Side-chain recognition in a minibinder for a DUF4326 protein

The target is a DUF4326 domain-containing protein from a Nitrospinota bacterium.

Target sequence: MDTTVVNLNDYLEEQGSGFLVRIDRMTKWGNPFRIGQDGDRDAVIEKYRRWLWKKIRNEEVDLYQLADLQGCDLGCHCHPLPCHGDVLARAAEWAARYLDGMPKEVGRGELGYALPEFNHPLA

Starting binder sequence: QAARLKGMSEEETEVYLRRLIREILQKAFFDPDFTEEDREEIIERVYEKLAEAVGVLSPEVTEEFIYKRLKNEVLRVKREKAEEAAEAAQ

Co-folded model of the target and the binder:
């Protein structure tokens, strides 16, 4: 099952069925960058991508919580317009694969620089 | 929240899902180092994620979701135990 971005209003009105997780600004997954103040739509999405990646690299994101978004419908207010949800969906898929490939006896400190550089989908 | 499987009430769905989570945990993710408290925490956390589902769920999608969430929770607990052991050894 795939990780998708959905519009919250459309999802509920159109009898959406599945594992919905809200990703708007009332949640920790929200984009802190605002259209207008922080740039246009593309700019705030790029700022979100760099901000999220920096947190992942610095081990400031619980990768298990991020991986738990895999296979969910990520609810926002902007879909189908591009939004931070597109970035987050790709990050969730990456986190799930990363954790699945880690040795089970490895501690969290093994995440360091060995993580892929951002030529992959997050970048 | 109205997580339901087709043909079941919310209460019937809860009983069924908690049993299914426990069965998959025991069959696919058994670990002799887990205490009963560890297993109950894992079951509860996975059930909490299911309880947030909307609409009527298919059994196949639900079982796949359970399996993936159990894998992540089991990995989390194993790593917490490894971190505790490493800290105690310092």
């Amino acid at each position: 099952m795939d990780t998708t971005v959905v519009n919250l209003n459309d999802y509920l009105e159109e009898q959406g069925s599945g594992f919905l997780v809200r990703i708007d600004r009332m949640t920790k997954w929200g984009n802190p960058f605002r259209i207008g103040q922080d740039g246009d739509r593309d700019a705030v999405i790029e700022k979100y991508r760099r901000w999220l990646w920096k947190k992942i690299r610095n081990e400031e994101v619980d990768l298990y919580q991020l991986a738990d978004l895999q296979g969910c419908d990520l609810g926002c207010h902007c879909h189908p317009l591009p939004c931070h949800g597109d970035v987050l969906a790709r990050a969730a898929e990456w986190a799930a694969r990363y954790l699945d490939g880690m040795p089970k006896e490895v501690g969290r400190g093994e995440l360091g620089y060995a993580l892929p550089e951002f030529n992959h989908p997050l970048a | 929240q109205a997580a339901r499987l087709k043909g079941m009430s919310e209460e019937e769905t809860e009983v069924y899902l908690r049993r299914l989570i426990r069965e998959i945990l025991q069959k696919a993710f058994f670990d002799p180092d887990f205490t009963e408290e560890d297993r109950e925490e894992i079951i509860e956390r996975v059930y909490e994620k299911l309880a947030e589902a909307v609409g009527v769920l298919s059994p196949e999608v639900t079982e796949e979701f359970i399996y993936k969430r159990l894998k992540n929770e089991v990995l989390r607990v194993k790593r917490e135990k490894a971190e505790e052991a490493a800290e105690a050894a310092q």

None of these binders has been made or assayed; all structures and binding effects are predictions.

The first mutant changes V to Q at position 61, E to H at 73 and R to H at 79, all in the binder's third helix. V61 grazes the target's M1 and F19, E73 lies near its like-charged D68, and R79 rests against its Y64 and M102. The computed verdict is that the mutations strengthen binding, and this mutant becomes the incumbent.

Q61 only brushes F19. H73 hydrogen-bonds to D68, while H79 keeps the old packing and hydrogen-bonds to Y64. The binder's N72 also gains a bond to the Y64 backbone. Replacing repulsion with a hydrogen bond probably helps, though no single mutation can take the credit.

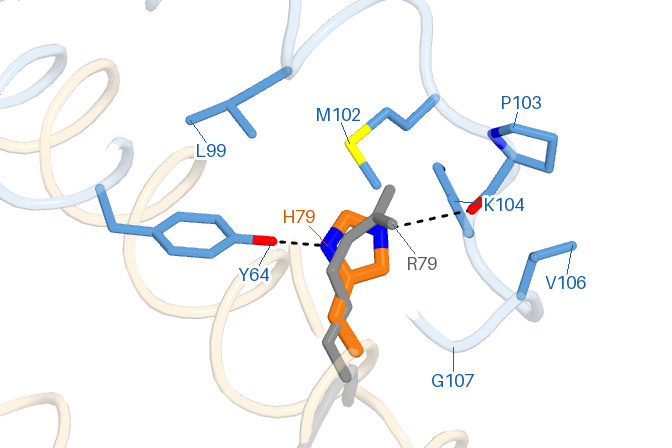
R to H at position 79 near the target's Y64 and M102, with the old side chain gray, the new one orange and target residues blue. In every panel, a dashed line is a polar contact in that particular model; the text goes by what most predictions agree on, which may be fewer bonds.

The next mutant changes E to D at position 52, A to V at 53 and R to E at 69. E52 skims the target's L20 and V21, and A53, in a loop, sits against its F19. R69 forms a salt bridge with the target's D68 and hydrogen-bonds to its Q70 backbone. For predicted binding, the combination is very harmful. No reliable pose emerges. A carboxylate facing D68 is a plausible cause, but is not isolated.

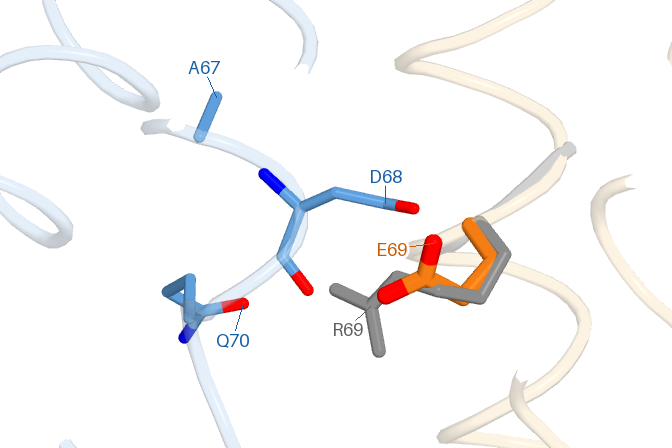
R to E at position 69, overlaid on the incumbent's pose beside the target's D68 and Q70.

G to Y at position 55 alters a loop residue that lightly touches the target's G16 and S17. The mutation greatly weakens predicted binding and leaves the placement uncertain. The loop may need a backbone shape that glycine adopts most easily, or may lack room for a ring.

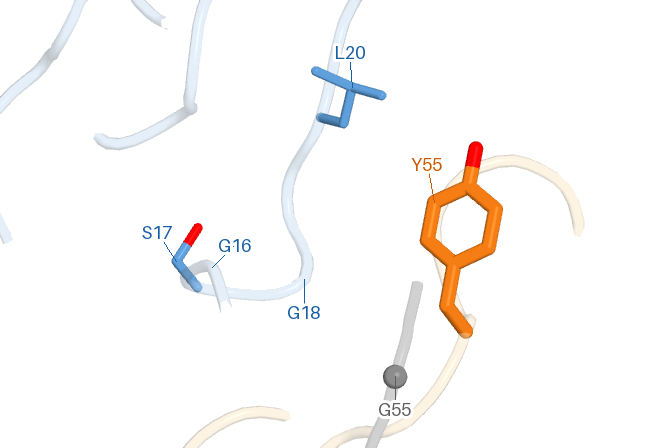
G to Y at position 55, near the target's G16 and S17.

Another mutant combines V to A at position 54, R to Q at 69 and A to E at 82. V54 rests on the target's Y11 and pairs backbone to backbone with its G18, R69 bridges to its D68, and A82 meets its V106. Under these mutations, predicted affinity falls steeply, with no dependable pose. Lost nonpolar surface, the lost salt bridge or the added charge could each contribute.

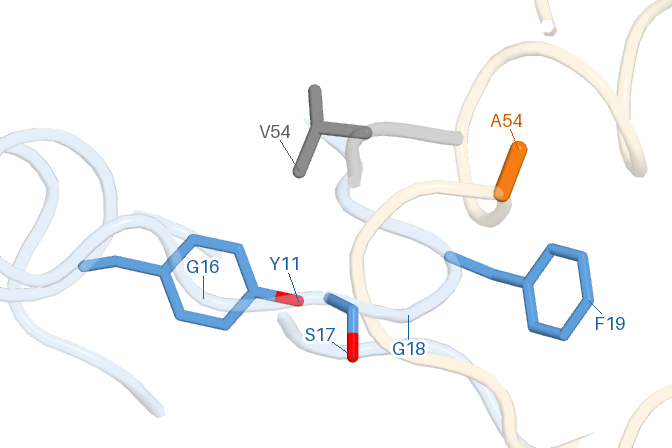
V to A at position 54, overlaid on the incumbent's pose near the target's Y11 and G18.

R to G at position 69 removes the side chain that holds the target's D68 and Q70. This renders the modelled binder less sticky toward the target, and its pose is unresolved. Glycine offers neither charge nor packing surface, and probably loosens the third helix as well.

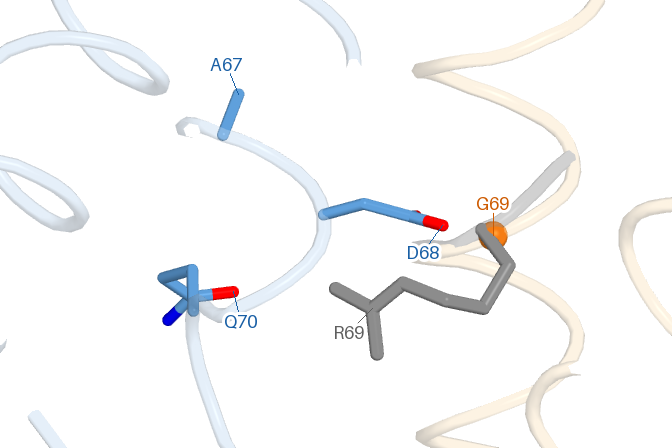
R to G at position 69, overlaid on the incumbent's pose by the target's D68 and Q70.

The following mutant changes A to W at position 53, N to M at 72 and R to V at 76. A53 contacts the target's F19, N72 hydrogen-bonds to its D68 and Y64 backbone, and R76 lies against Y64. The result is predicted to be a far looser binder than the incumbent, with no convincing placement. Methionine cannot reproduce the amide's bonds, though crowding by tryptophan or valine's short reach could also be responsible.

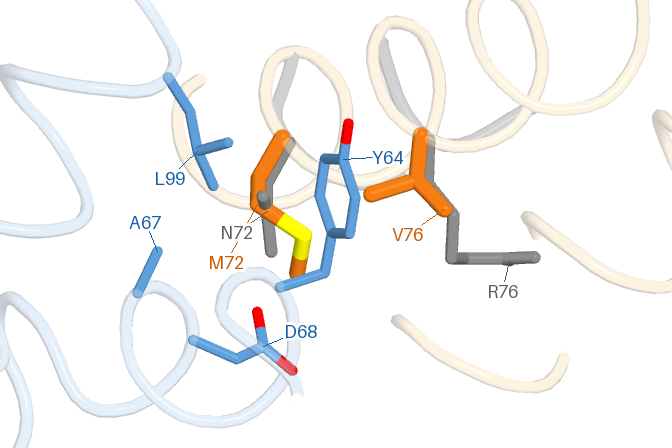
N to M at position 72 and R to V at 76, overlaid on the incumbent's pose near the target's Y64 and D68.

G to S at position 55 adds a small polar group where the loop passes the target's G16 and S17. The expectation is that it weakens binding, and the pose is uncertain. Since serine also costs something, though less than tyrosine, the backbone freedom of glycine probably matters alongside its size.

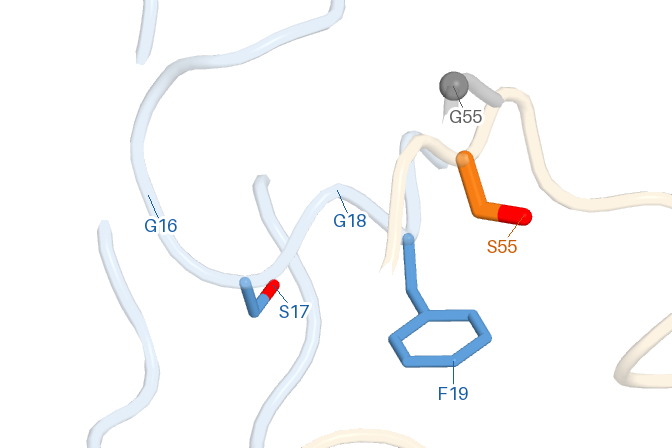
G to S at position 55, near the target's G16, S17 and G18.

Next come K to Y at position 49, N to F at 72 and R to V at 76. K49, in the second helix, leans on the target's D68, while N72 bonds to D68 and Y64, and R76 covers Y64. These mutations are highly detrimental to modelled binding, and no clear pose is found. Together they strip positive charge and polar partners from around D68, which may explain the loss.

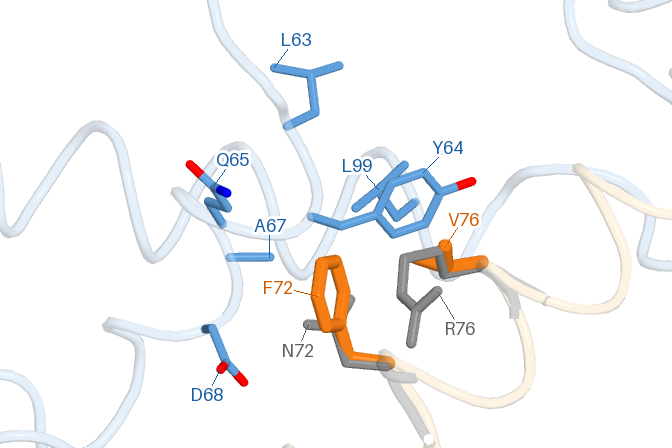
N to F at position 72 and R to V at 76, overlaid on the incumbent's pose beside the target's Y64 and D68.

V to F at position 56 enlarges a loop residue that just reaches the target's S17. It weakens predicted binding. The ring merely grazes the target's E13, and the binder's V54 loses its packing on Y11. The extra bulk seems to shift the loop without finding a surface to cover.

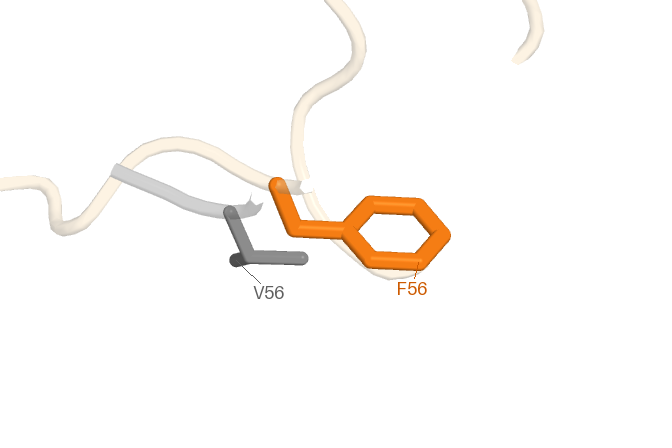
V to F at position 56, with no target residue near enough to be drawn.

F to Q at position 65 replaces a third-helix ring that nestles against the target's F19 and C72. Under this mutation, computed affinity drops sharply and the binder has no settled placement. A flexible polar amide is probably a poor substitute on this hydrophobic patch.

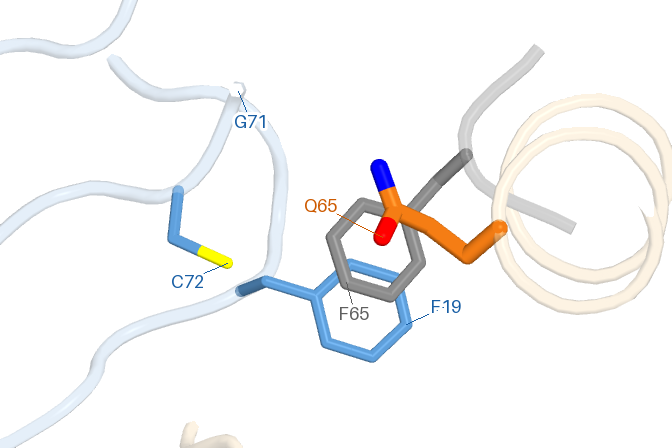
F to Q at position 65, beside the target's F19 and C72.

A further mutant changes N to D at position 72, L to M at 75 and E to Q at 83. N72 bonds to the target's D68 and Y64, L75 brushes its Y64, L99 and D100, and E83 grazes its R108. The mutations make the binder much less sticky in the prediction, without a trustworthy pose. Aspartate is the likeliest suspect, since it replaces a hydrogen-bond donor with a negative charge beside D68.

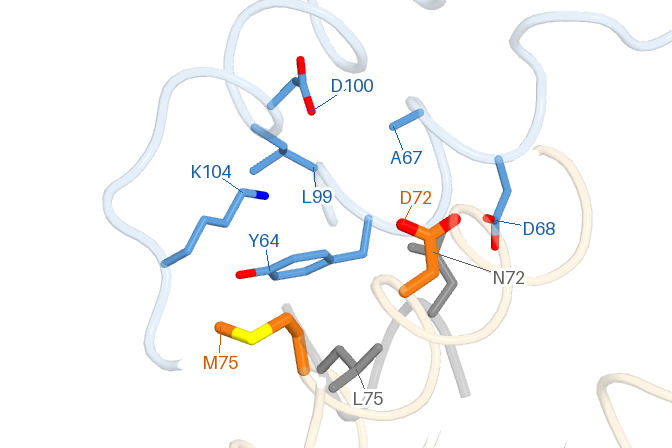
N to D at position 72 and L to M at 75, near the target's Y64, D68 and L99.

K to R at position 49, A to Q at 53 and N to Q at 72 lengthen side chains that meet the target at D68, at F19, and at Y64 and D68, respectively. This mutant is expected to bind far more loosely than the incumbent, and its position is unresolved. Positions 49 and 72 keep their chemical character, so reach or crowding may matter, though the effect of Q53 cannot be separated.

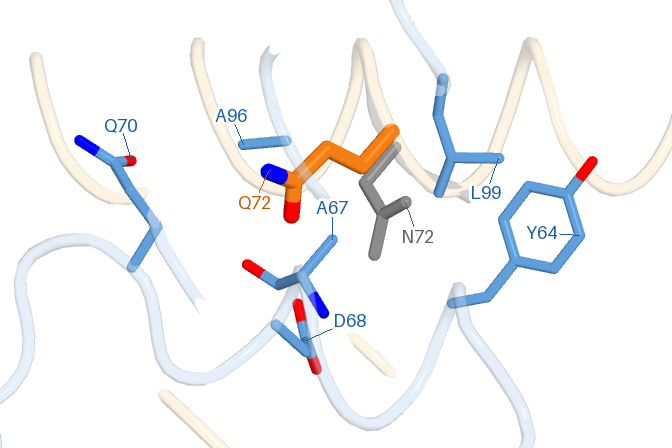
N to Q at position 72, overlaid on the incumbent's pose near the target's Y64 and D68.

Another combination is E to Q at position 52, L to A at 57 and R to L at 69. E52 skims the target's L20 and V21, L57 lies on its F19, and R69 holds its D68 and Q70. The forecast is that binding is about unchanged, and the incumbent stays.

Q52 brushes L20, A57 still meets F19, and L69 packs against D68. The binder's K68 now bonds to the backbone of the target's D68 and Q70, and L75 settles on the target's L99. Meanwhile V54 loses its hold on Y11 and G18, and N72 its bond to Y64. The gains apparently offset the losses, so the salt bridge at 69 is dispensable in this setting.

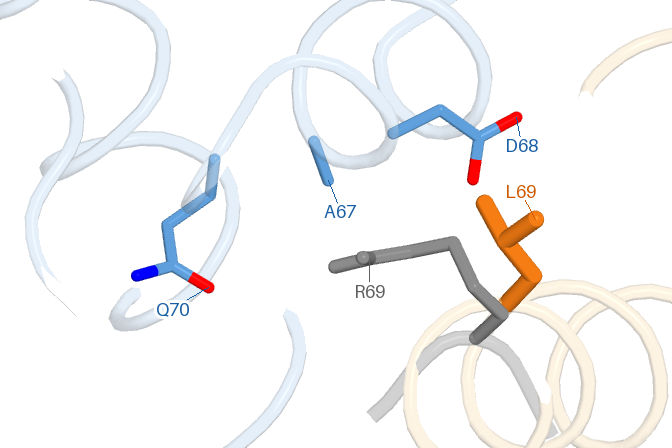
R to L at position 69, beside the target's D68 and Q70.

K to Q at position 68 alters a third-helix residue that only glances off the target's Q70. For predicted binding it is inconsequential, and it is not kept. Glutamine makes no lasting contact; the binder's L75 gains packing on L99 while N72 loses its bond to Y64. The lysine's charge seems to contribute little.

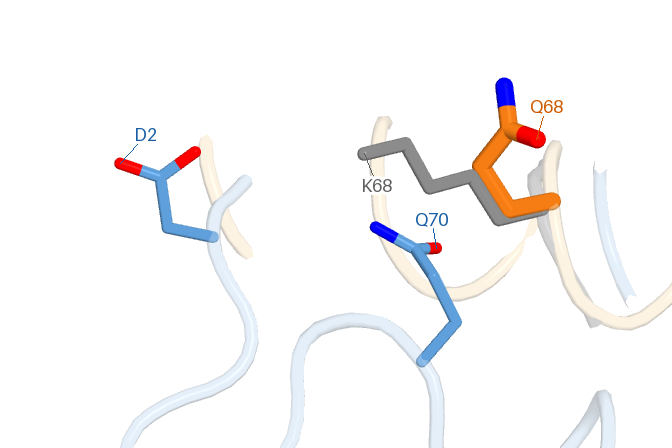
K to Q at position 68, near the target's D2 and Q70.

K to L at position 68 puts a nonpolar group at the same spot beside the target's Q70. It greatly improves predicted binding, and this mutant becomes the incumbent. Leucine packs against the target's M1 and Q70. The binder's Q61 also settles on M1 and L75 on D100, while K49 loses its packing on D68 but has a salt bridge to it. Since glutamine removes the charge without benefit, the gain probably comes from hydrophobic contact.

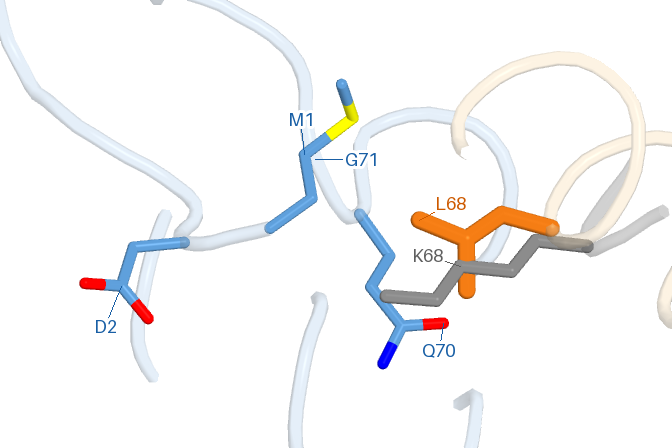
K to L at position 68, beside the target's M1 and Q70.

L to Q at position 50 changes a second-helix residue resting on the target's F19. Under this mutation, expected affinity goes down steeply. Glutamine still meets F19, and the binder's N72 gains packing on Y64, but K49 loses its salt bridge to D68. Burying an amide against the ring probably costs more than the contact returns.

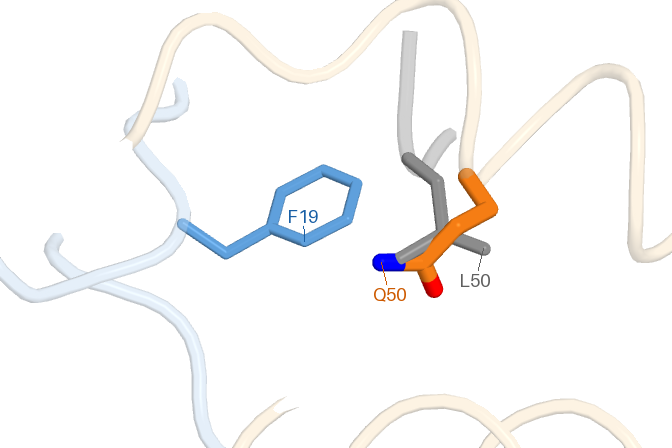
L to Q at position 50, next to the target's F19.

The best design carries Q61, L68, H73 and H79. It has a confidently modelled interface and is predicted to bind far better than the starting binder.

Final binder sequence: QAARLKGMSEEETEVYLRRLIREILQKAFFDPDFTEEDREEIIERVYEKLAEAVGVLSPEQTEEFIYLRLKNHVLRVKHEKAEEAAEAAQ

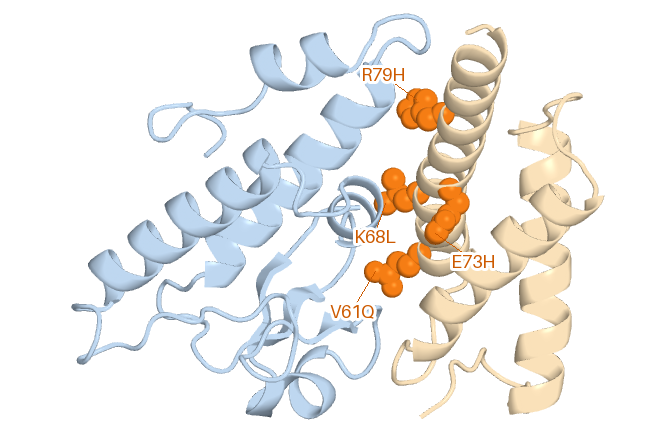
The final complex, with the target pale blue, the binder pale orange and side chains that differ from the start as orange spheres.

The predictions favor hydrophobic cover for the target's F19, M1 and C72, supplied by the binder's L50, F65 and L68, with A53 and L57 alongside. Glutamine at 50 or 65 is costly. They also favor a compact loop along the target's G16 to G18, with glycine at 55 and valine rather than phenylalanine at 56.

Around the target's D68, they favor positive charges and hydrogen-bond donors: K49, R69 and N72. Acidic residues here are best avoided, and every replacement of N72 fares badly, although those mutants all carry other mutations. Leucine at 69 is tolerated in one combination, while glycine alone is harmful. Farther along the helix, the favored design covers the target's Y64 with R76 and H79, and pairs K71 and E83 with its D100 and R108, though none of these contacts is tested alone.